Single mutations in a nanobody designed against an ABM domain-containing protein

The starting design was a 125-residue nanobody (VHH), modelled with all three of its binding loops, CDR1 to CDR3, against an ABM domain-containing protein. Every structure and outcome described here is a computed prediction, untested by experiment. Residues are numbered sequentially along each chain, without an antibody numbering scheme.

Target sequence: MYTATFTFMPGEFDEAFYALDESIAQLTRAMPGYLGEESWTNASTGLVSNVYYWESMEALQALMKHPAHLDAKRQQARWLKGYQVVIAQVVSSYGDGGIEHPLAPRALANRGD

Starting design: EVQLVESGGGVVQPGRSLRLSCAASGFSVSDFALHWVRQAPGKGLEWIGNIRWKGRKYYNPSLKSLVTISRDDSTNTLYLQMNSLRAEDTAIYYCARSGHFFSSSSEDFSGFHYWGKGTLVTVSS

This is the structural model for those sequences.
């Protein structure tokens, strides 16, 4: 499993941004190996941090190389005041089921052995 | 095209419960993050919570004990259940849709592209 973390400062959005945002939402829901997302906003700074969960690097790369995603990357300065992307391999995932989470629809709550 | 239509508002007595509906058209409610947002008289927008792809829900911590968000994919409808209503819950209640980049709460509602017209809830004796 892999995560892609996209942290950004919003600028001004236009109809082209919204059309692209909708297209990527529909694309990812249809992609085998997309597991879900979390989105966090820091109210004090205005930063948005999105964590996207992927079953495989191949699935993630299919999105990253998709024309709509490449177009978004090319135009990001139009809509964002700054951003950072981190792609990481998941070494471990666990929880107690006390929060909703993309990787925890049947969380392994403190399994012993 | 894409439309969101709220209903179920009205006058309700303190301590009562109320369920609001948001009928969606032009898209499947299972494909996008859907949010409830309210605006009390003379105040700014307050995010209530959302329901996301595969039914995951997040709530404003200050409202979490008072509200439940659900959806019915077969009727393409989003719901807000509100309990133990108080006068301070008097507001216009909106449903809104966001896309891939704004699936959480945000004090910056600029990521919410489609909004309903709202339904008024008045809590008074």
């Amino acid at each position: 499993m892999y995560t892609a973390t996209f942290t950004f400062m919003p600028g001004e959005f236009d109809e082209a941004f919204y059309a692209l945002d909708e297209s990527i939402a529909q694309l990812t829901r249809a992609m085998p190996g997309y597991l879900g997302e979390e989105s966090w906003t820091n109210a004090s700074t205005g930063l948005v941090s999105n964590v996207y969960y992927w079953e495989s690097m191949e699935a993630l790369q299919a999105l990253m190389k998709h024309p709509a995603h490449l177009d978004a990357k090319r135009q990001q300065a139009r809509w964002l005041k700054g951003y950072q992307v981190v792609i990481a391999q998941v070494v471990s995932s666990y929880g107690d089921g006390g929060i909703e989470h993309p990787l925890a629809p049947r969380a392994l709550a403190n399994r012993g052995d | 095209e894409v439309q969101l239509v709220e209903s179920g508002g009205g006058v309700v007595q303190p301590g009562r419960s109320l369920r609001l509906s948001c009928a969606a058209s032009g898209f499947s409610v299972s494909d996008f993050a859907l949010h409830w947002v309210r605006q009390a008289p003379g105040k700014g927008l307050e995010w209530i919570g959302n329901i996301r792809w595969k039914g995951r829900k997040y709530y404003n911590p200050s409202l979490k004990s008072l509200v439940t968000i659900s959806r019915d994919d077969s009727t393409n409808t989003l719901y807000l259940q509100m309990n133990s209503l108080r006068a301070e819950d008097t507001a216009i209640y909106y449903c809104a849709r966001s896309g891939h980049f704004f699936s959480s709460s945000s004090e910056d509602f600029s990521g919410f592209h489609y909004w309903g017209k709202g339904t008024l809830v008045t809590v008074s004796s």

CDR3 supplied most of the interface. Its H100 lay against target I24, A25, T28 and Y52, while its F101 and F102 occupied a hydrophobic patch that included target F6, F8, F13 and F17. Hydrogen bonds tied this stretch of backbone to target D21, N50 and Y52. CDR1 rested on the target helix spanning E22 to R29, and CDR2 reached the target strand around E37 and the loop at E100. This design was the first baseline, against which mutations in the binder were compared until one improved on it.

S103->N, in CDR3, was predicted to be strongly deleterious. The serine had only grazed target E37 and S39, yet with asparagine the nanobody could not be placed reliably. There may be little room for a larger side chain beside this strand.

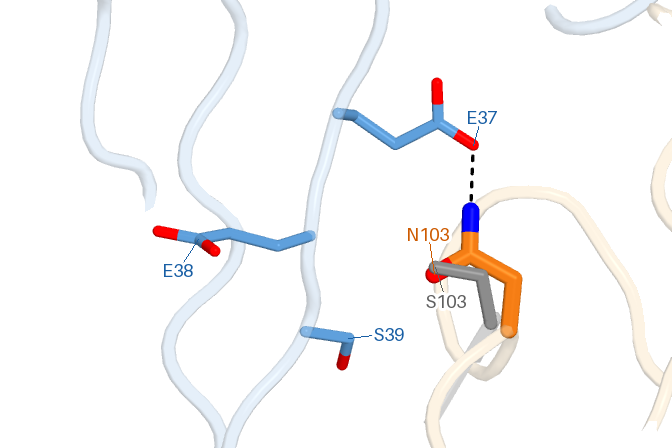
S103->N near target E37, E38 and S39, with the old side chain gray, the new one orange and target residues blue. The close-ups each come from a single predicted structure, whose polar contacts are dashed; the discussion ignores those that don't recur across predictions.

Y114->N, at the end of CDR3, came out far behind in the prediction and gave no dependable binding mode. The tyrosine's marginal contact with target E22 does not explain so large an effect. Its ring may have supported the loop itself.

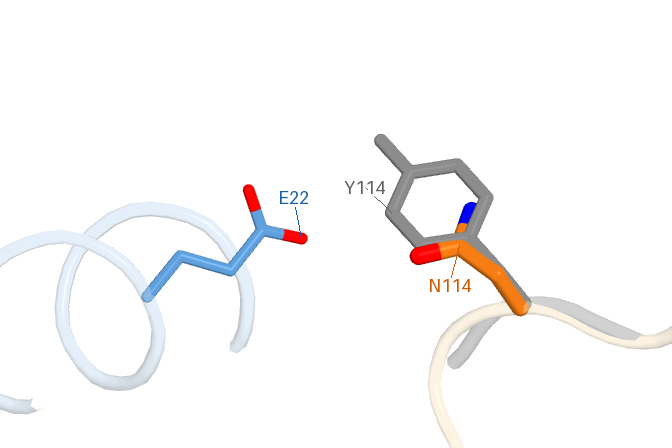
Y114->N beside target E22, with the variant laid onto the earlier design's pose.

R56->Y, in CDR2, was expected to reduce affinity. Both side chains lay against target E100, H101 and P102, but only arginine hydrogen-bonded to the backbone of target E37. Losing that bond, along with binder F32's contacts to target A25 and Q26, probably outweighed the contacts gained in CDR3.

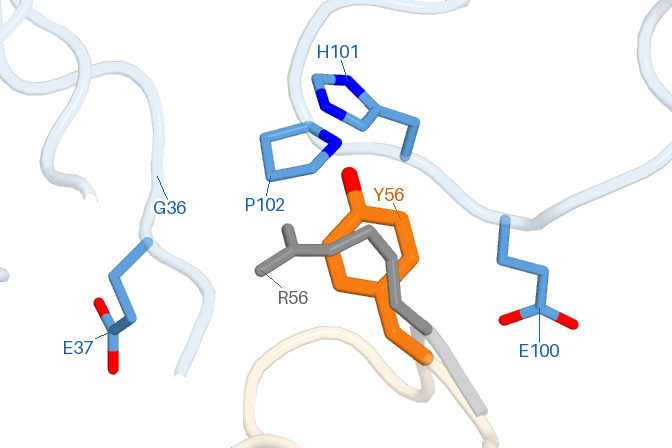
R56->Y with target E37, E100, H101 and P102.

F101->V was expected to make a much weaker binder. The phenylalanine had nestled among target F6, F17, D21 and I24, and the valine design had no convincing pose. Valine is also hydrophobic, but it is presumably too short to fill the space of an aromatic ring.

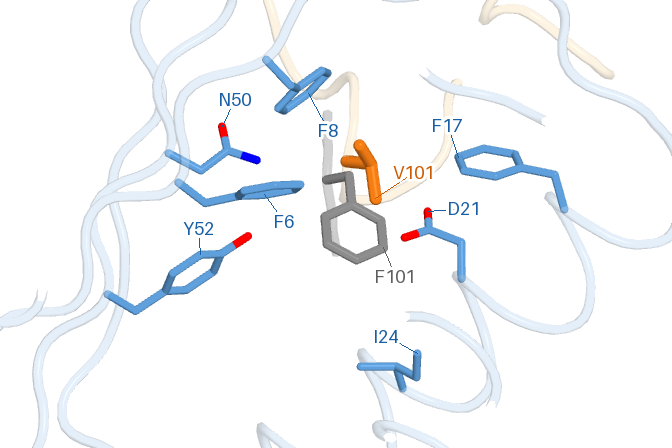
F101->V among target F6, F17, D21 and I24.

S110->D, in CDR3, was predicted to be highly deleterious. The serine had rested on target F13 while its backbone bonded to target Y18; with aspartate, the complex became uncertain. A charged group is costly to strip of water, which may make it a poor neighbor for these aromatic residues.

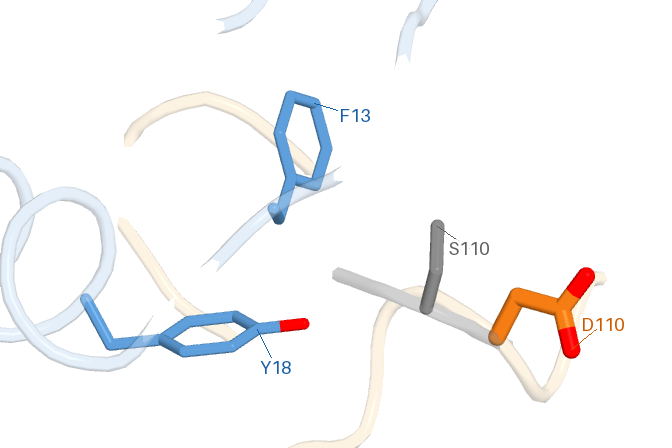
S110->D next to target F13 and Y18.

The G99->D design fell far behind the baseline in the prediction and could not be positioned with confidence. Glycine had sat just within reach of target D21 and A25. Aspartate probably crowded the helix and brought two negative charges together.

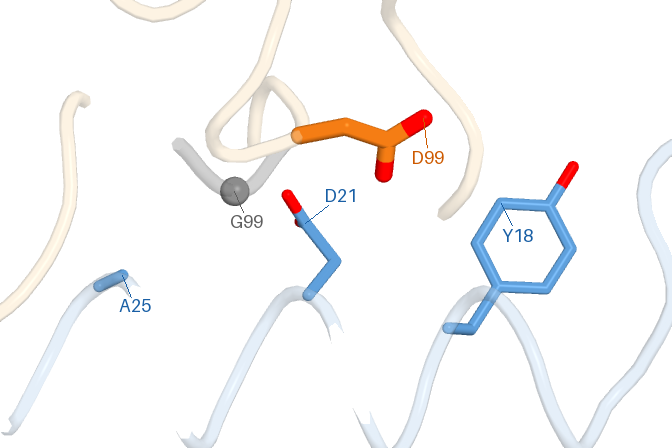
G99->D with target Y18, D21 and A25.

R97->A, at the base of CDR3, was expected to reduce affinity sharply. Arginine had formed a salt bridge with target E22, and no reliable pose emerged with alanine. A truncation like this removes charge and bulk at once, so it cannot show which mattered.

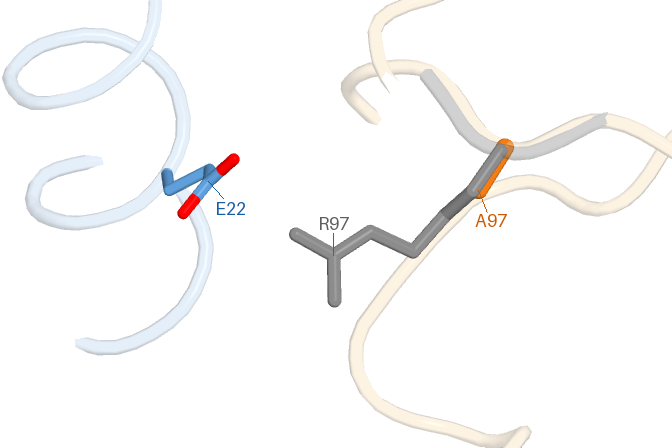
R97->A beside target E22, with the variant superimposed on the earlier design's pose.

E107->P, in CDR3, was predicted to be beneficial. Glutamate had hardly reached target A43, whereas proline settled against target T41. Binder H100 also gained a backbone-to-backbone hydrogen bond with target D21, although binder Y58 lost its contact with target W40. Proline restricts the backbone and may have steadied the loop in a suitable shape. This design became the baseline.

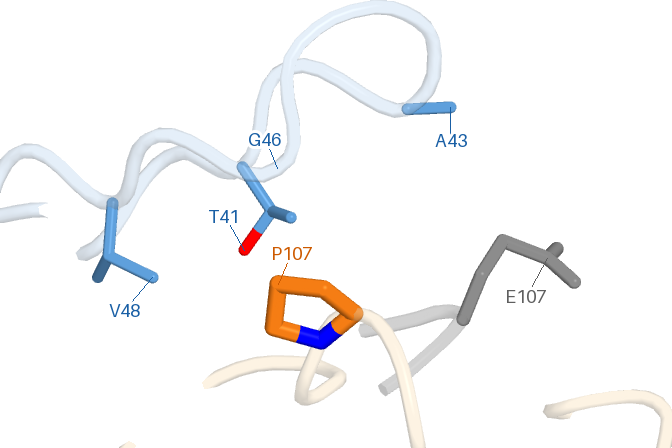
E107->P with target T41, A43, G46 and V48.

R52->Y, in CDR2, came out far behind the new baseline in the prediction. Arginine had only skirted target E37, E38 and S39, but tyrosine left the binding mode unresolved. A positive charge may help near these glutamates even without close contact, or the ring may have fitted poorly.

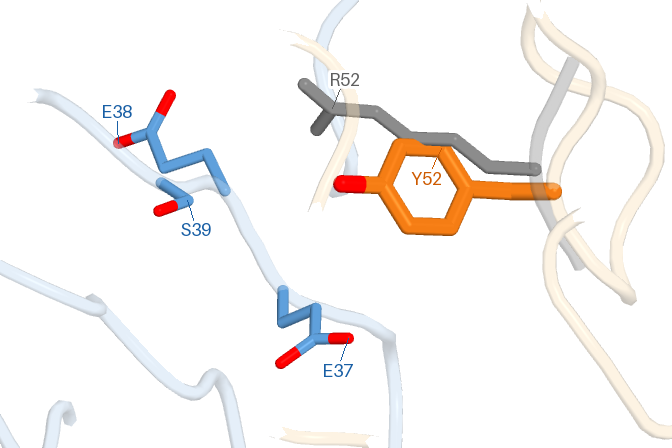
R52->Y near target E37, E38 and S39.

R56->Y, now tried alongside binder P107, was again predicted to be deleterious. Tyrosine kept the contacts with target H101 and P102 but gave up the bond to the target E37 backbone, and binder F32 again lost part of its hold on the helix. The repeat supports the earlier explanation.

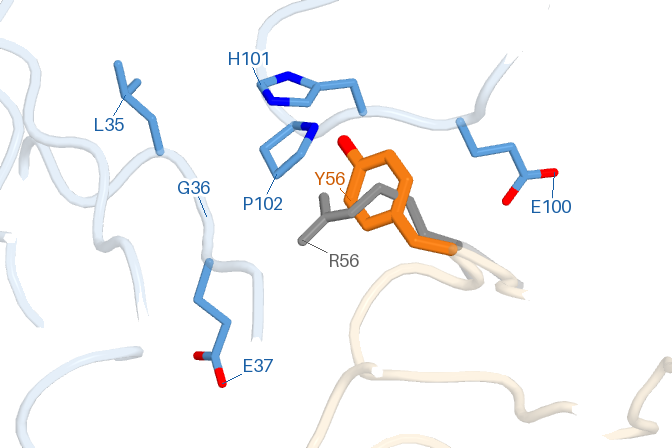
R56->Y with target G36, E37, H101 and P102.

G111->K, in CDR3, was expected to give a far weaker binder. Glycine had brushed target Y18, and the lysine design yielded no trustworthy complex. So faint a contact explains little, but the loop may need glycine's small size or backbone freedom here.

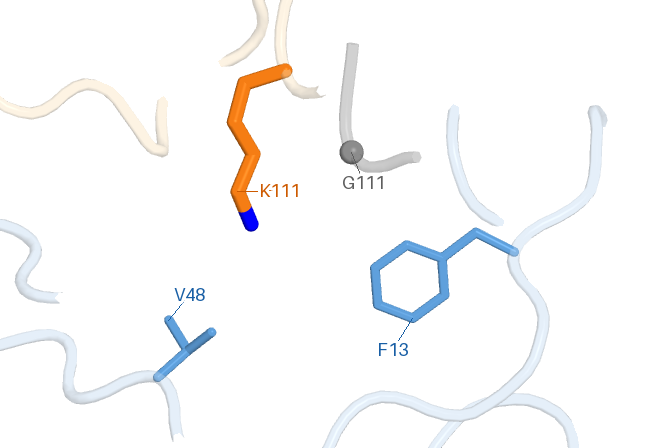
G111->K with target F13 and V48.

W53->Q, in CDR2, came out behind in the prediction. Tryptophan had covered target R29, Y34 and G36. With glutamine the nanobody shifted, bonding to target E100 through the backbone of its Q53 and K54, while its F32 left target E22 and Q26 for R29. The broad ring probably helped set the binding orientation.

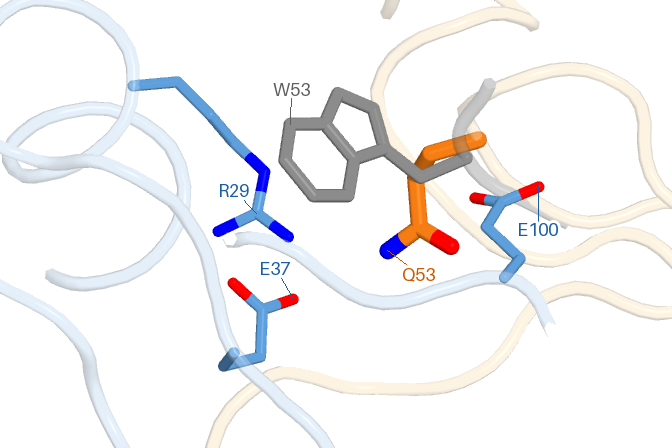
W53->Q with target R29, E37 and E100, the old binder laid onto the new pose.

H100->V was expected to lower affinity greatly. Valine retained contact with target A25 and a backbone bond to target D21, but lost those with target I24 and Y52 and the backbone-to-backbone bond with D21. A short, branched side chain apparently could neither span this surface nor hold the backbone in place.

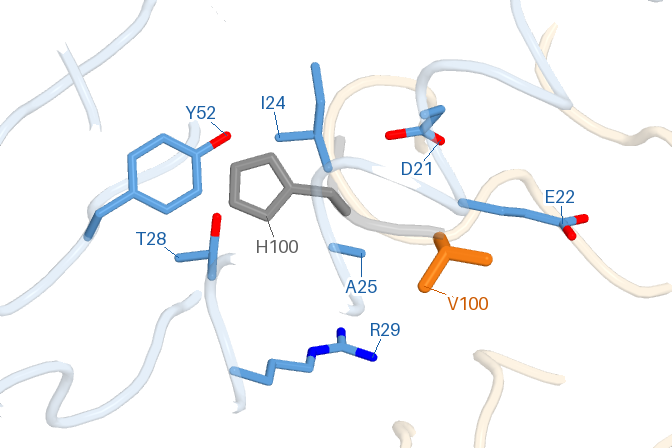
H100->V among target D21, I24, A25 and Y52.

P107->Y was predicted to be deleterious. Tyrosine leaned on target A43 instead of T41, while binder S103 lost its contact with target E37 and binder S104 a hydrogen bond to target S39. This fits the idea that proline helped by shaping the loop, which extra surface could not replace.

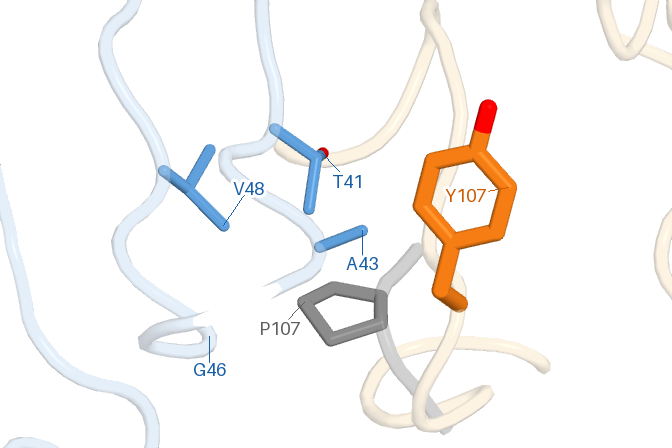
P107->Y with target T41, A43, G46 and V48.

Y58->K, in CDR2, was expected to enhance affinity. Tyrosine had hydrogen-bonded to the backbone of target E100. Lysine instead formed a salt bridge with target E38, bonded to the backbone of target S39 and lay along target W40. Binder R52 also gained a salt bridge to E38, though binder S104 lost a bond to S39. A hydrocarbon chain with a positive tip seems well matched to an aromatic ring beside an acid. The mutation joined P107 in the baseline.

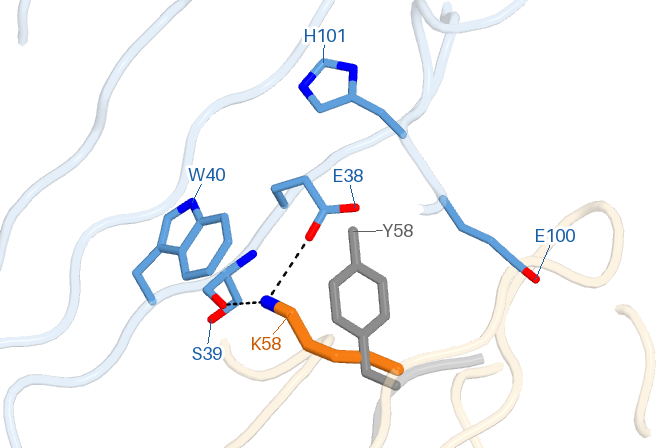
Y58->K with target E38, S39, W40 and E100.

R97->L came out ahead in the prediction. Leucine replaced the salt bridge to target E22 with simple packing, while binder H113 gained a hydrogen bond to E22 and binder D31 one to target Q26. Binder R52 and S104 lost bonds to the target backbone. The charge was therefore dispensable, suggesting that alanine had lacked the necessary bulk. Leucine was carried forward.

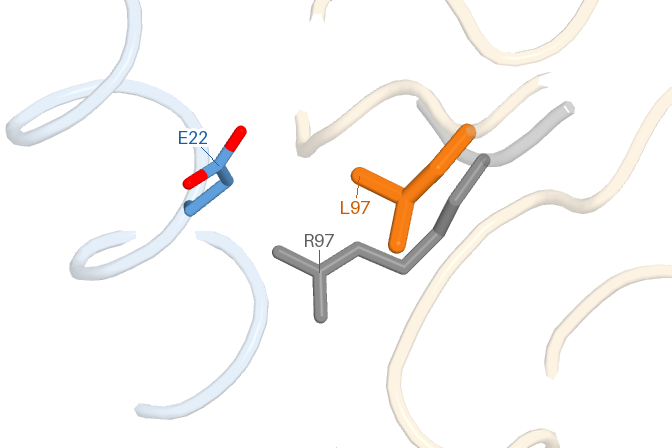
R97->L beside target E22.

L97->H was predicted to be strongly deleterious. Histidine made scant contact with target E22, and hydrogen bonds were lost from binder D31 to target Q26 and from binder G99 and H100 to target D21. Bulk alone was evidently insufficient: the position seems to prefer an aliphatic chain, as found in leucine and the stem of arginine, over a polar ring.

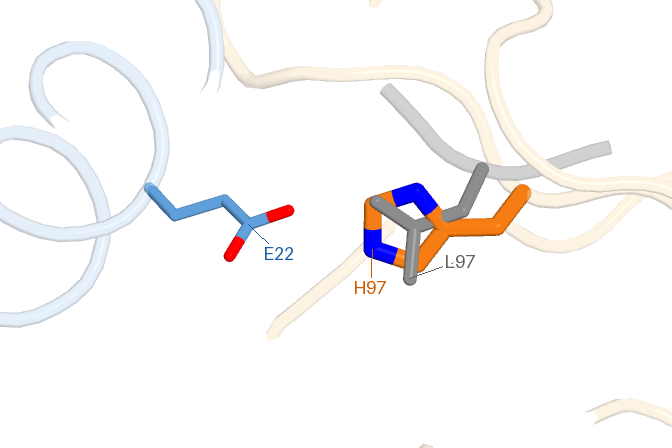
L97->H beside target E22.

The best design overall combined E107->P, Y58->K and R97->L. It came out far ahead of the start in the prediction, with a confidently modelled interface in which binder P107 rested on target T41, G46 and V48.

Final design: EVQLVESGGGVVQPGRSLRLSCAASGFSVSDFALHWVRQAPGKGLEWIGNIRWKGRKKYNPSLKSLVTISRDDSTNTLYLQMNSLRAEDTAIYYCALSGHFFSSSSPDFSGFHYWGKGTLVTVSS

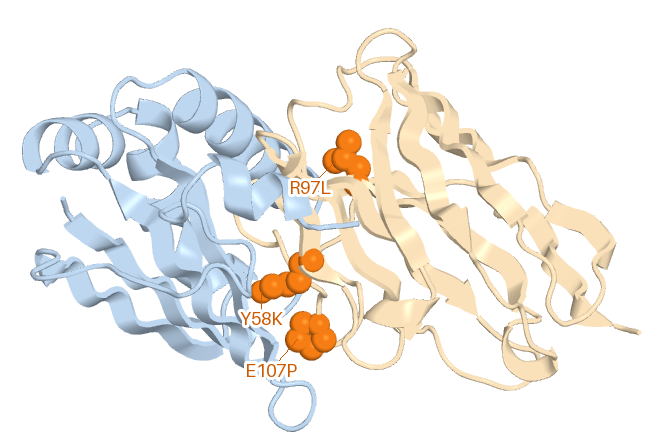
The whole final complex, with the target pale blue, the binder pale orange and side chains that differ from the start as orange spheres.

Against this target, the predictions favor a binder that presents rings at H100, F101 and F102 to the helix and hydrophobic patch, with its backbone bonded to target D21, N50 and Y52. Valine was a poor substitute at binder positions 100 and 101, while the case for F102 rests on contacts alone. Around that core, they favor leucine at binder position 97 and proline at 107. In CDR2, they favor tryptophan at 53 and positive side chains at 52, 56 and 58, facing target E37 and E38.

The predictions disfavor tyrosine at those three CDR2 positions, alanine or histidine at 97, and the larger or charged replacements tried at binder G99, S103, S110 and G111. They also favor keeping binder Y114, a reminder that a residue making little contact with the target is not necessarily free to change.